The starting design is an antibody Fv modelled against the Bacteroidales UPF0102 protein KIG90_08890. Every structure and outcome here comes from a prediction model, with no binding measured. Numbering is sequential along each chain.

Starting design: VH: EVQLQQSGAELVKPGASVKLSCTASGFTSGYGYMHWVKQRPEQGLEWIGRIFPGNGDTKYDPKFQGKATITADTSSNSAYLQLSSLTSEDTAVYYCSRSQLETQLFYWGQGTLVTVSA VL: DIQMTQSPSSLSASLGGKVTITCKASQDIGSRLAWYQHKPGKGPRLLIHYADLGLPGIPSRFSGSGSGRDYSFSISNLEPEDIATYYCLQFYDGLTFGGGTKLEIK

Target: MAQHNTLGAAGEQFAYEFLIREGFIVRERNWTMNHLEVDIIAERNGTFHFVEVKTRSQKNGYDPRRAINRQKQNNLINASRAYCRMCRRMDVNVQYDVILLYGSPDHFEMEYMPGYFRMPLRTYR

Co-folded model of the target and the binder:
């Protein structure tokens, strides 16, 4: 089965290339630990970005502020804590981002929402 | 450091043309949009249009079709705004802005004053 | 074309107070609305993205809300540095600024 030819896989590759071009160091792709999953973990300017990538057929009629529910947000928070502990990097700022892609691999439109949700942890430093 | 440097003020006569420039530094080349925004004295901001320098794709607000032409030069990381058939209505400050994606006008230049005077 | 109606056109408020500015789009723009601060002699500064998403480094006293066609922007605990003109910007299809709101602090 050619799972890597799915629209979702193409969208993640597009997002990865975008982040590289924007000066991020991509630390992980498709990181998993137990049941925790993060599509892309990237670093720039002393901040670790935990990035959720979603691909949709079209932008029309879709409100991107509803891209991830509370459970997924909690899962990203848990994933960021686990990852930073594993890497012994409890000193970094953590930020949660969403990338949305619309269309097809040969013509994606992208929306990027850095800091998609706030949490008390990011205000410590 | 990310910066947008705009060309200097222009004093031009009605009917002439002017070409303004905006040079980006500190960006990864080829993957940003360059926008132009107009502000007449004591008026609000008006989006003119934008270009994706990588392929030259442009989009304009309908109000500026035929008035404005946006071009880019990827080798110098520059974008240009040409204004034709100048009138007093074209007297304004013109800002360039750079966005990561088509929609985020995150980085802005200092503005270039164009004065159209007989 | 998408029209943006911003109100009020000007405001006067006291230090430490709160102000609210509204923008109404001519159609549903799905939260694709930004808020900018513009001071004379400087380029505009992006404060709020996607209706309610505060940018890194932006004080939390700046906030946004809304969806569909109706959007609001608030500044609480007003400081002298907040004297500026504020603009909404729709980015659903093309880019359209609202008419602006000039804020003065008494």
């Amino acid at each position: 089965m050619a799972q890597h030819n799915t629209l979702g896989a193409a969208g993640e590759q597009f997002a990865y290339e975008f982040l590289i071009r924007e000066g991020f160091i991509v630390r992980e792709r498709n990181w998993t630990m137990n049941h925790l999953e993060v599509d892309i973990i990237a670093e720039r300017n002393g901040t670790f970005h935990f990035v959720e990538v979603k691909t949709r057929s079209q932008k029309n009629g879709y409100d991107p502020r509803r891209a991830i529910n509370r459970q997924k947000q909690n899962n990203l928070i848990n994933a960021s804590r686990a990852y930073c502990r594993m890497c012994r990097r409890m000193d970094v700022n953590v930020q949660y981002d969403v990338i949305l892609l619309y269309g097809s691999p040969d013509h994606f439109e992208m929306e990027y929402m850095p800091g998609y949700f706030r949490m008390p942890l990011r205000t410590y430093r | 450091e990310v910066q947008l440097q705009q060309s200097g003020a222009e004093l031009v006569k009605p009917g002439a043309s002017v070409k303004l420039s905006c040079t980006a530094s500190g960006f990864t080349s080829g993957y940003g949009y360059m926008h132009w925004v107009k502000q007449r004295p004591e008026q609000g901001l008006e989006w003119i249009g934008r270009i994706f320098p990588g392929n030259g794709d442009t989009k304009y607000d309908p109000k500026f079709q035929g008035k404005a032409t946006i071009t880019a030069d990827t080798s110098s990381n520059s974008a240009y705004l040409q204004l034709s058939s100048l009138t007093s209505e074209d007297t304004a400050v013109y800002y360039c802005s750079r966005s990561q994606l088509e929609t985020q006008l995150f980085y802005w230049g200092q503005g270039t004053l164009v004065t159209v005077s007989a | 074309d998408i029209q943006m109606t911003q109100s009020p056109s000007s405001l006067s408020a006291s230090l430490g107070g709160k102000v609210t500015i509204t923008c109404k789009a001519s159609q549903d723009i799905g939260s694709r609305l930004a808020w900018y601060q513009h001071k004379p002699g400087k380029g505009p500064r992006l404060l709020i993205h996607y209706a309610d998403l505060g940018l890194p480094g932006i004080p939390s006293r700046f906030s946004g809300s809304g969806s569909g066609r109706d959007y609001s922007f608030s500044i609480s605990n007003l400081e002298p540095e907040d004297i500026a003109t504020y603009y909404c910007l729709q980015f659903y299809d093309g880019l359209t600024f609202g008419g602006g709101t000039k804020l003065e602090i008494k």

Light-chain Arg32 (CDR-L1) and Tyr50 (CDR-L2) converge on target Glu111, in a strand, and Pro64, in a loop, while light-chain Asp52 pairs with target Arg65. Heavy-chain Leu101 (CDR-H3) rests on the same strand, and heavy-chain Tyr31 and Gln100 meet the target helix at Arg21 and Glu22.

What happens with heavy-chain T28L and light-chain R32E? The candidate ranks far lower than the start, and the model cannot place it reliably. Thr28 only grazed the target helix, whereas Arg32 formed a salt bridge with target Glu111. A glutamate there would probably be repelled, though neither substitution is tested alone.

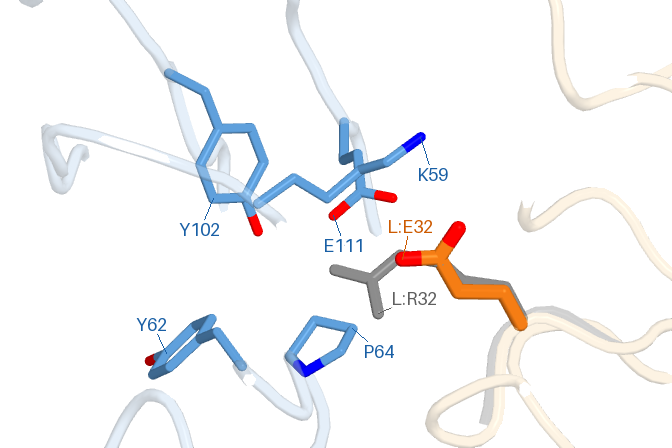
Light-chain R32E laid onto the earlier pose, with the old side chain gray, the new one orange, and target Lys59, Tyr102 and Glu111 blue. Throughout, dashed lines are the polar contacts of just the one model drawn; the text follows the consensus of the predictions, so the two can differ.

How do heavy-chain Y31I and light-chain Y50F and L53G fare? By the model, this candidate is far less likely to bind, and its position is uncertain. Phe50 lacks the hydroxyl that bonded to target Glu111, and Gly53 has no side chain to lay against target Arg65, Met113 and Tyr116. The ring resting on target Arg21 also goes. Any of these could matter.

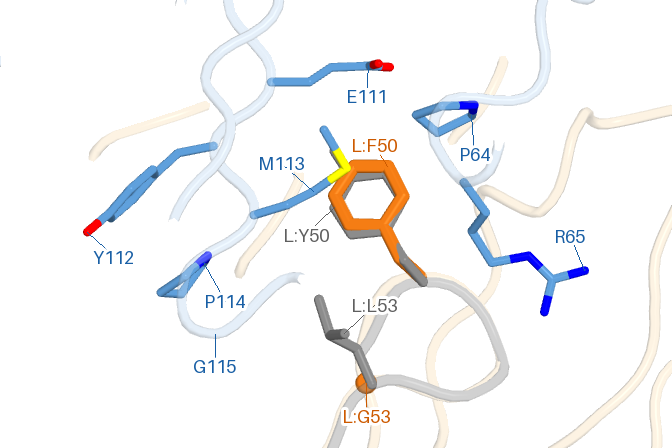
Light-chain Y50F and L53G near target Pro64, Arg65, Glu111 and Met113.

What about light-chain L53I and L55F, both in CDR-L2? The candidate ranks higher and becomes the running best. Ile53 leaves target Arg65 but keeps Met113 and Tyr116. Position 55, previously without a stable partner, gains a backbone hydrogen bond to target Arg118. Heavy-chain Phe106 and light-chain His49 also reach target Pro114 and Met113 respectively, suggesting a closer fit along this strand.

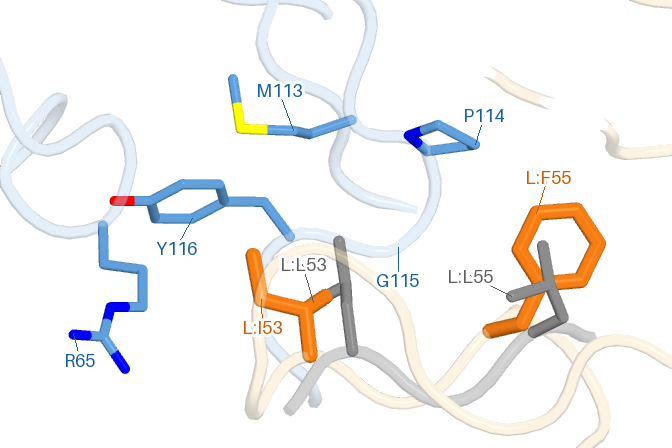
Light-chain L53I and L55F near target Arg65, Met113 and Tyr116.

What do heavy-chain L101I and Q104P do in CDR-H3? The modelled interaction gets weaker. Leu101 lay across target Met110, Glu111 and Tyr112, but isoleucine only brushes Met110. Proline, which has no hydrogen-bond donor, loses the bond from Gln104 to the target Tyr112 backbone. Heavy-chain Glu102 also approaches the similarly charged target Glu109.

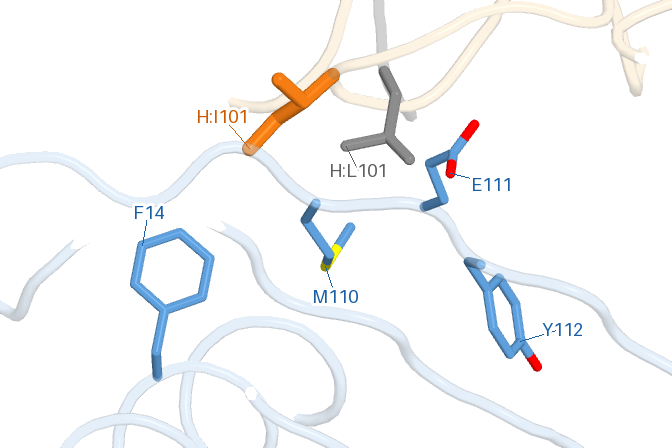
Heavy-chain L101I beside target Met110, Glu111 and Tyr112.

How do heavy-chain Y31F and light-chain P56G compare? Predicted affinity is lower. Phe31 loses tyrosine's contact with target Arg21, and Gly56 gives up proline's packing against target Gln95 and Pro114. The neighbouring Phe55 backbone also releases target Arg118, perhaps because glycine loosens CDR-L2.

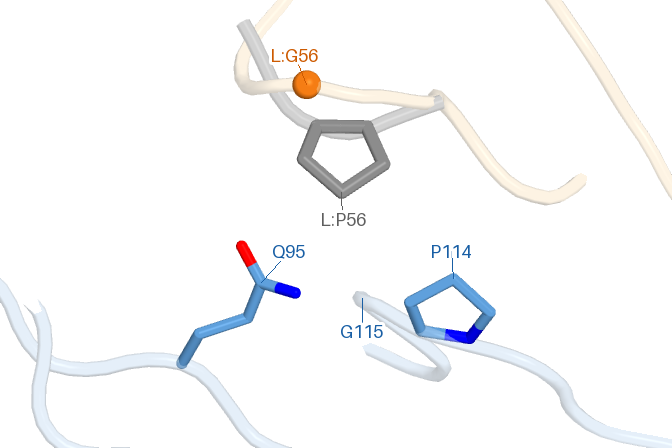
Light-chain P56G beside target Gln95, Pro114 and Gly115.

What follows from light-chain S31Q, F55I and P56A? The candidate ranks far worse, with no dependable binding arrangement. In the running best, Ser31 hydrogen-bonds to target Arg65, the Phe55 backbone to target Arg118, and Pro56 lies against target Gln95 and Pro114. Which substitution does the damage is unresolved.

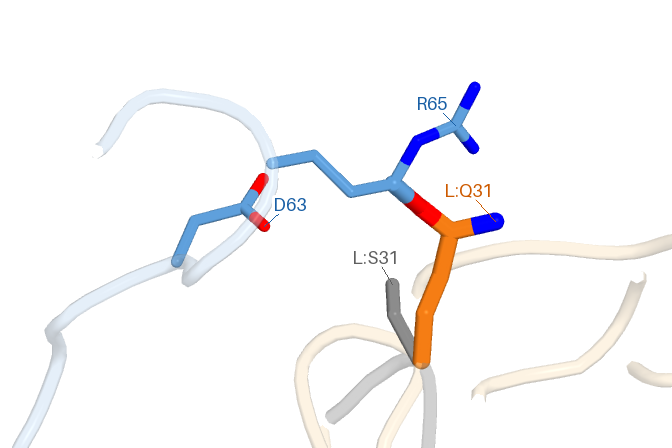
Light-chain S31Q beside target Asp63 and Arg65.

And heavy-chain G26A with light-chain R32H and F55Q? Predicted affinity is much lower, and the model settles on no trustworthy placement. Gly26 had no lasting contact, and Phe55 held target Arg118 through its backbone. Histidine, shorter than arginine and mostly neutral, probably cannot keep the salt bridge to target Glu111.

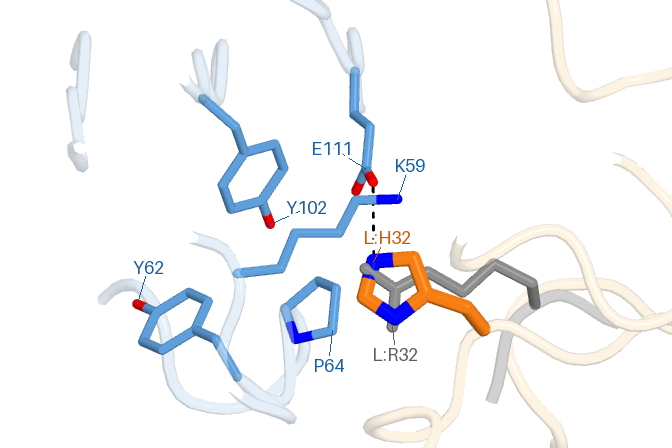
Light-chain R32H among target Lys59, Tyr62, Pro64 and Glu111.

What does light-chain F55Y do alone? The ranking is essentially unchanged, so Phe55 stays. Tyr55 trades the backbone bond to target Arg118 for packing against target Pro114, which heavy-chain Phe106 no longer touches. The gain and losses may cancel.

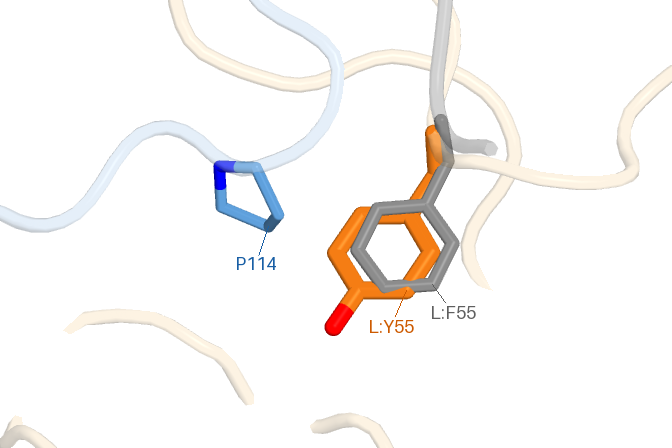
Light-chain F55Y beside target Pro114.

How does light-chain S31A fare? It ranks better and joins the running best. Alanine loses serine's hydrogen bond to target Arg65 but still sits against it, so that bond appears dispensable. Elsewhere, heavy-chain Gln100 gains contact with target Tyr112, and light-chain Pro56 with target Gly115, possibly reflecting a snugger fit.

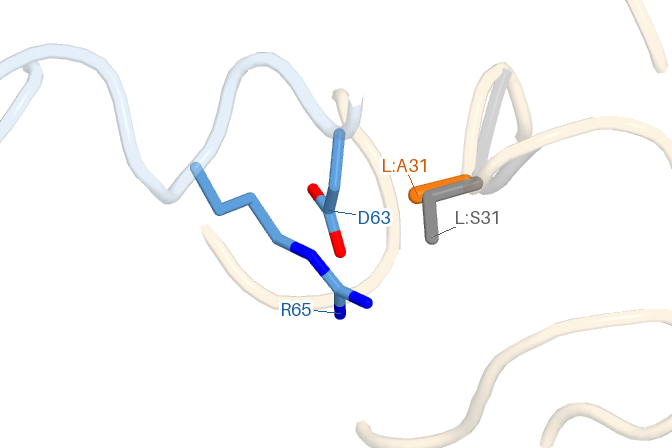
Light-chain S31A beside target Asp63 and Arg65.

What comes of light-chain Y50V and I53S? The modelled interaction gets much weaker. Val50 still touches target Pro64 and Met113 but loses Glu111, hydrogen bond included. Small, polar Ser53 merely skims target Tyr116, where isoleucine covered both it and Met113. Heavy-chain contacts with target Arg21, Glu22 and Arg44 also disappear.

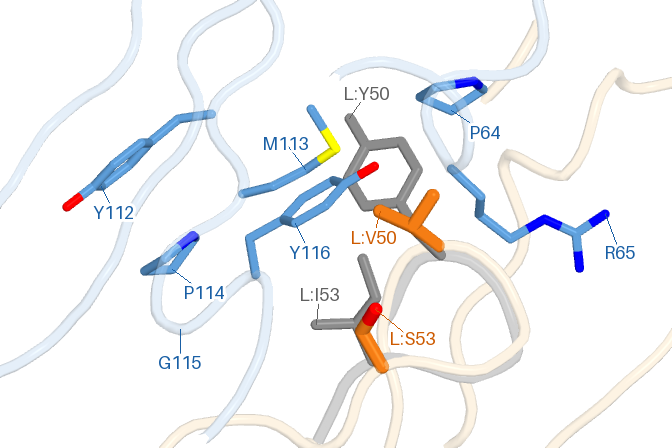
Light-chain Y50V and I53S near target Pro64, Met113 and Tyr116.

What about light-chain Y50R and A51G? The candidate ranks far lower. Arg50 keeps tyrosine's packing partners and forms a salt bridge with target Glu111, while position 51 grazes target Arg65 either way. Light-chain Pro56 loses target Gly115, but the contacts do not explain so large a drop.

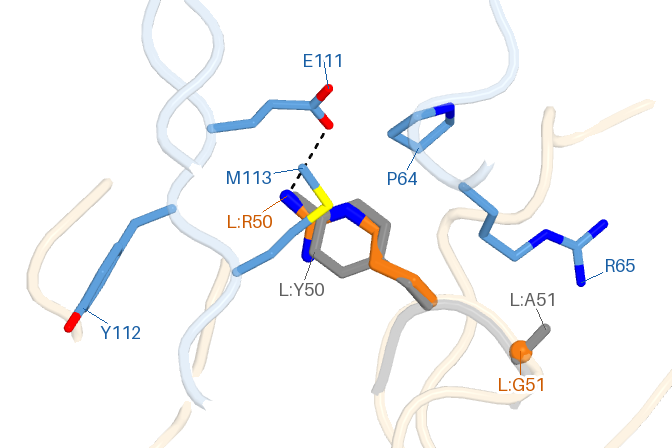
Light-chain Y50R and A51G near target Pro64, Arg65, Glu111 and Met113.

How do heavy-chain Y31R and light-chain R32K and D52S compare? The model makes binding far less likely. Lys32 retains the salt bridge to target Glu111 but loses arginine's packing against target Lys59 and Pro64 and its bond to the Tyr62 backbone. Ser52 gives up the salt bridge to target Arg65, and heavy-chain Arg31 loses target Arg21, possibly through charge repulsion.

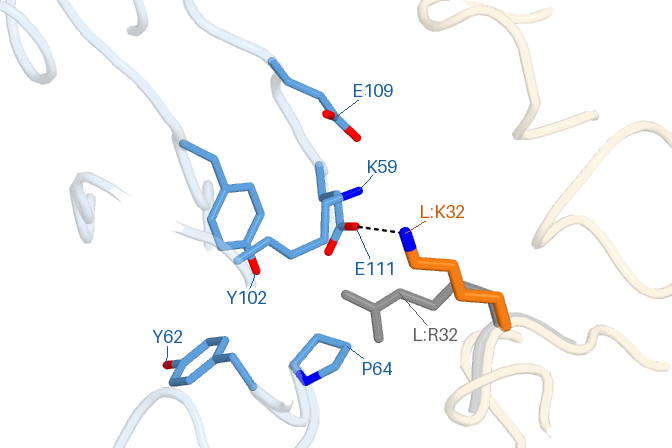
Light-chain R32K among target Lys59, Tyr62, Pro64 and Glu111.

What happens with light-chain Y50E and D52N? The candidate ranks far worse and has no reliable modelled position. Plausibly, Glu50 puts negative charge where tyrosine bonded to target Glu111, while neutral Asn52 cannot reproduce aspartate's salt bridge with target Arg65.

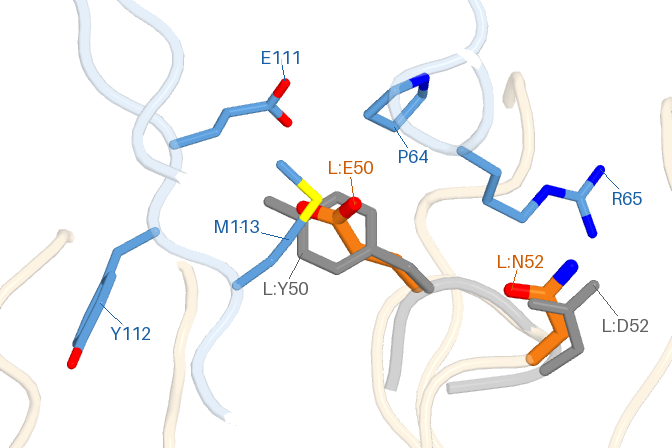
Light-chain Y50E and D52N laid onto the earlier pose, near target Pro64, Arg65 and Glu111.

What do heavy-chain L101G and light-chain G30F and G54L do? Predicted affinity is higher, and all three are carried forward. Where the light-chain glycines made only glancing contact, Phe30 lies against target Gly61 and Leu54 against target Arg118. Heavy-chain Gln100 gains a hydrogen bond to target Glu22. Together these gains seem to outweigh the losses: Gly101 surrenders leucine's strand packing, and light-chain contacts with target Asn60, Met113 and Gly115 drop away.

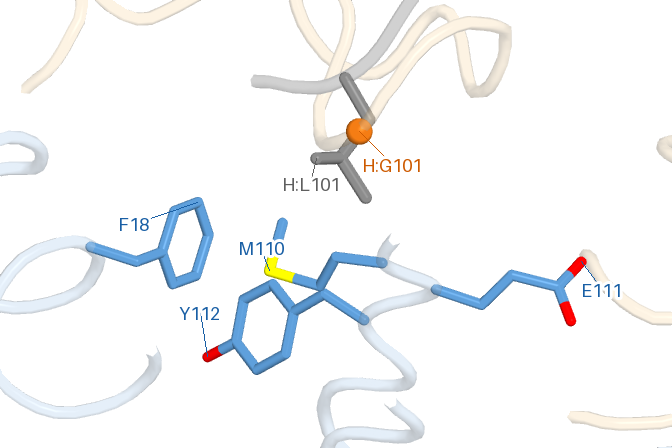
Heavy-chain L101G near target Phe18, Met110, Glu111 and Tyr112.

How does light-chain F30D fare? The modelled interaction gets far weaker. Aspartate finds no stable partner in place of the ring's contact with target Gly61, and the binder shifts. Since glycine leaves its backbone exposed, this site probably suits a flat nonpolar ring better than a small charged group.

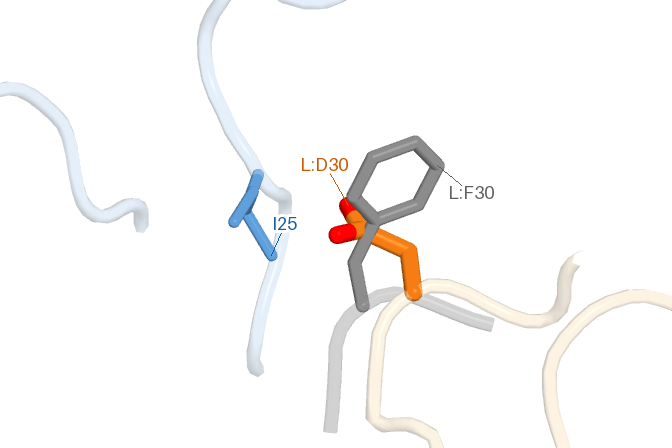
Light-chain F30D with target Ile25, the earlier binder laid onto the new pose.

The best design overall carries heavy-chain L101G and light-chain G30F, S31A, L53I, G54L and L55F. It ranks far higher than the start, and its interface is confidently predicted.

Final design: VH: EVQLQQSGAELVKPGASVKLSCTASGFTSGYGYMHWVKQRPEQGLEWIGRIFPGNGDTKYDPKFQGKATITADTSSNSAYLQLSSLTSEDTAVYYCSRSQGETQLFYWGQGTLVTVSA VL: DIQMTQSPSSLSASLGGKVTITCKASQDIFARLAWYQHKPGKGPRLLIHYADILFPGIPSRFSGSGSGRDYSFSISNLEPEDIATYYCLQFYDGLTFGGGTKLEIK

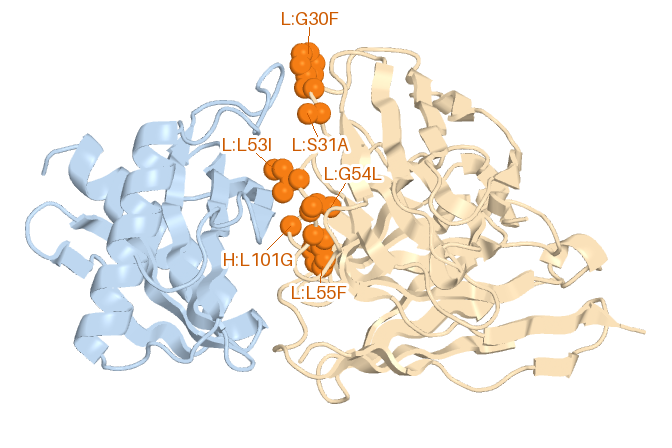
The whole final complex, with the target pale blue, the binder pale orange and side chains that differ from the start as orange spheres.

Against this target, the predictions favor a light-chain core of Arg32 and Tyr50 around target Glu111 and Pro64, with acidic Asp52 facing target Arg65. Around that core they favor a ring at light-chain 30, a small side chain at 31, aliphatic ones at 53 and 54, an aromatic at 55 and proline at 56. Heavy-chain Tyr31, Arg98 and Gln100 hold the target helix, and heavy-chain Gln104 bonds to the strand backbone, while Leu101 can go, at least alongside the bulkier light-chain residues.

Most of these preferences are inferred from grouped substitutions. Within that limit, the predictions argue against acids at light-chain 30, 32 or 50, against trimming CDR-L2 side chains, and against assuming that any salt bridge to target Glu111 can replace the shape and hydrogen bonding of light-chain Arg32 and Tyr50.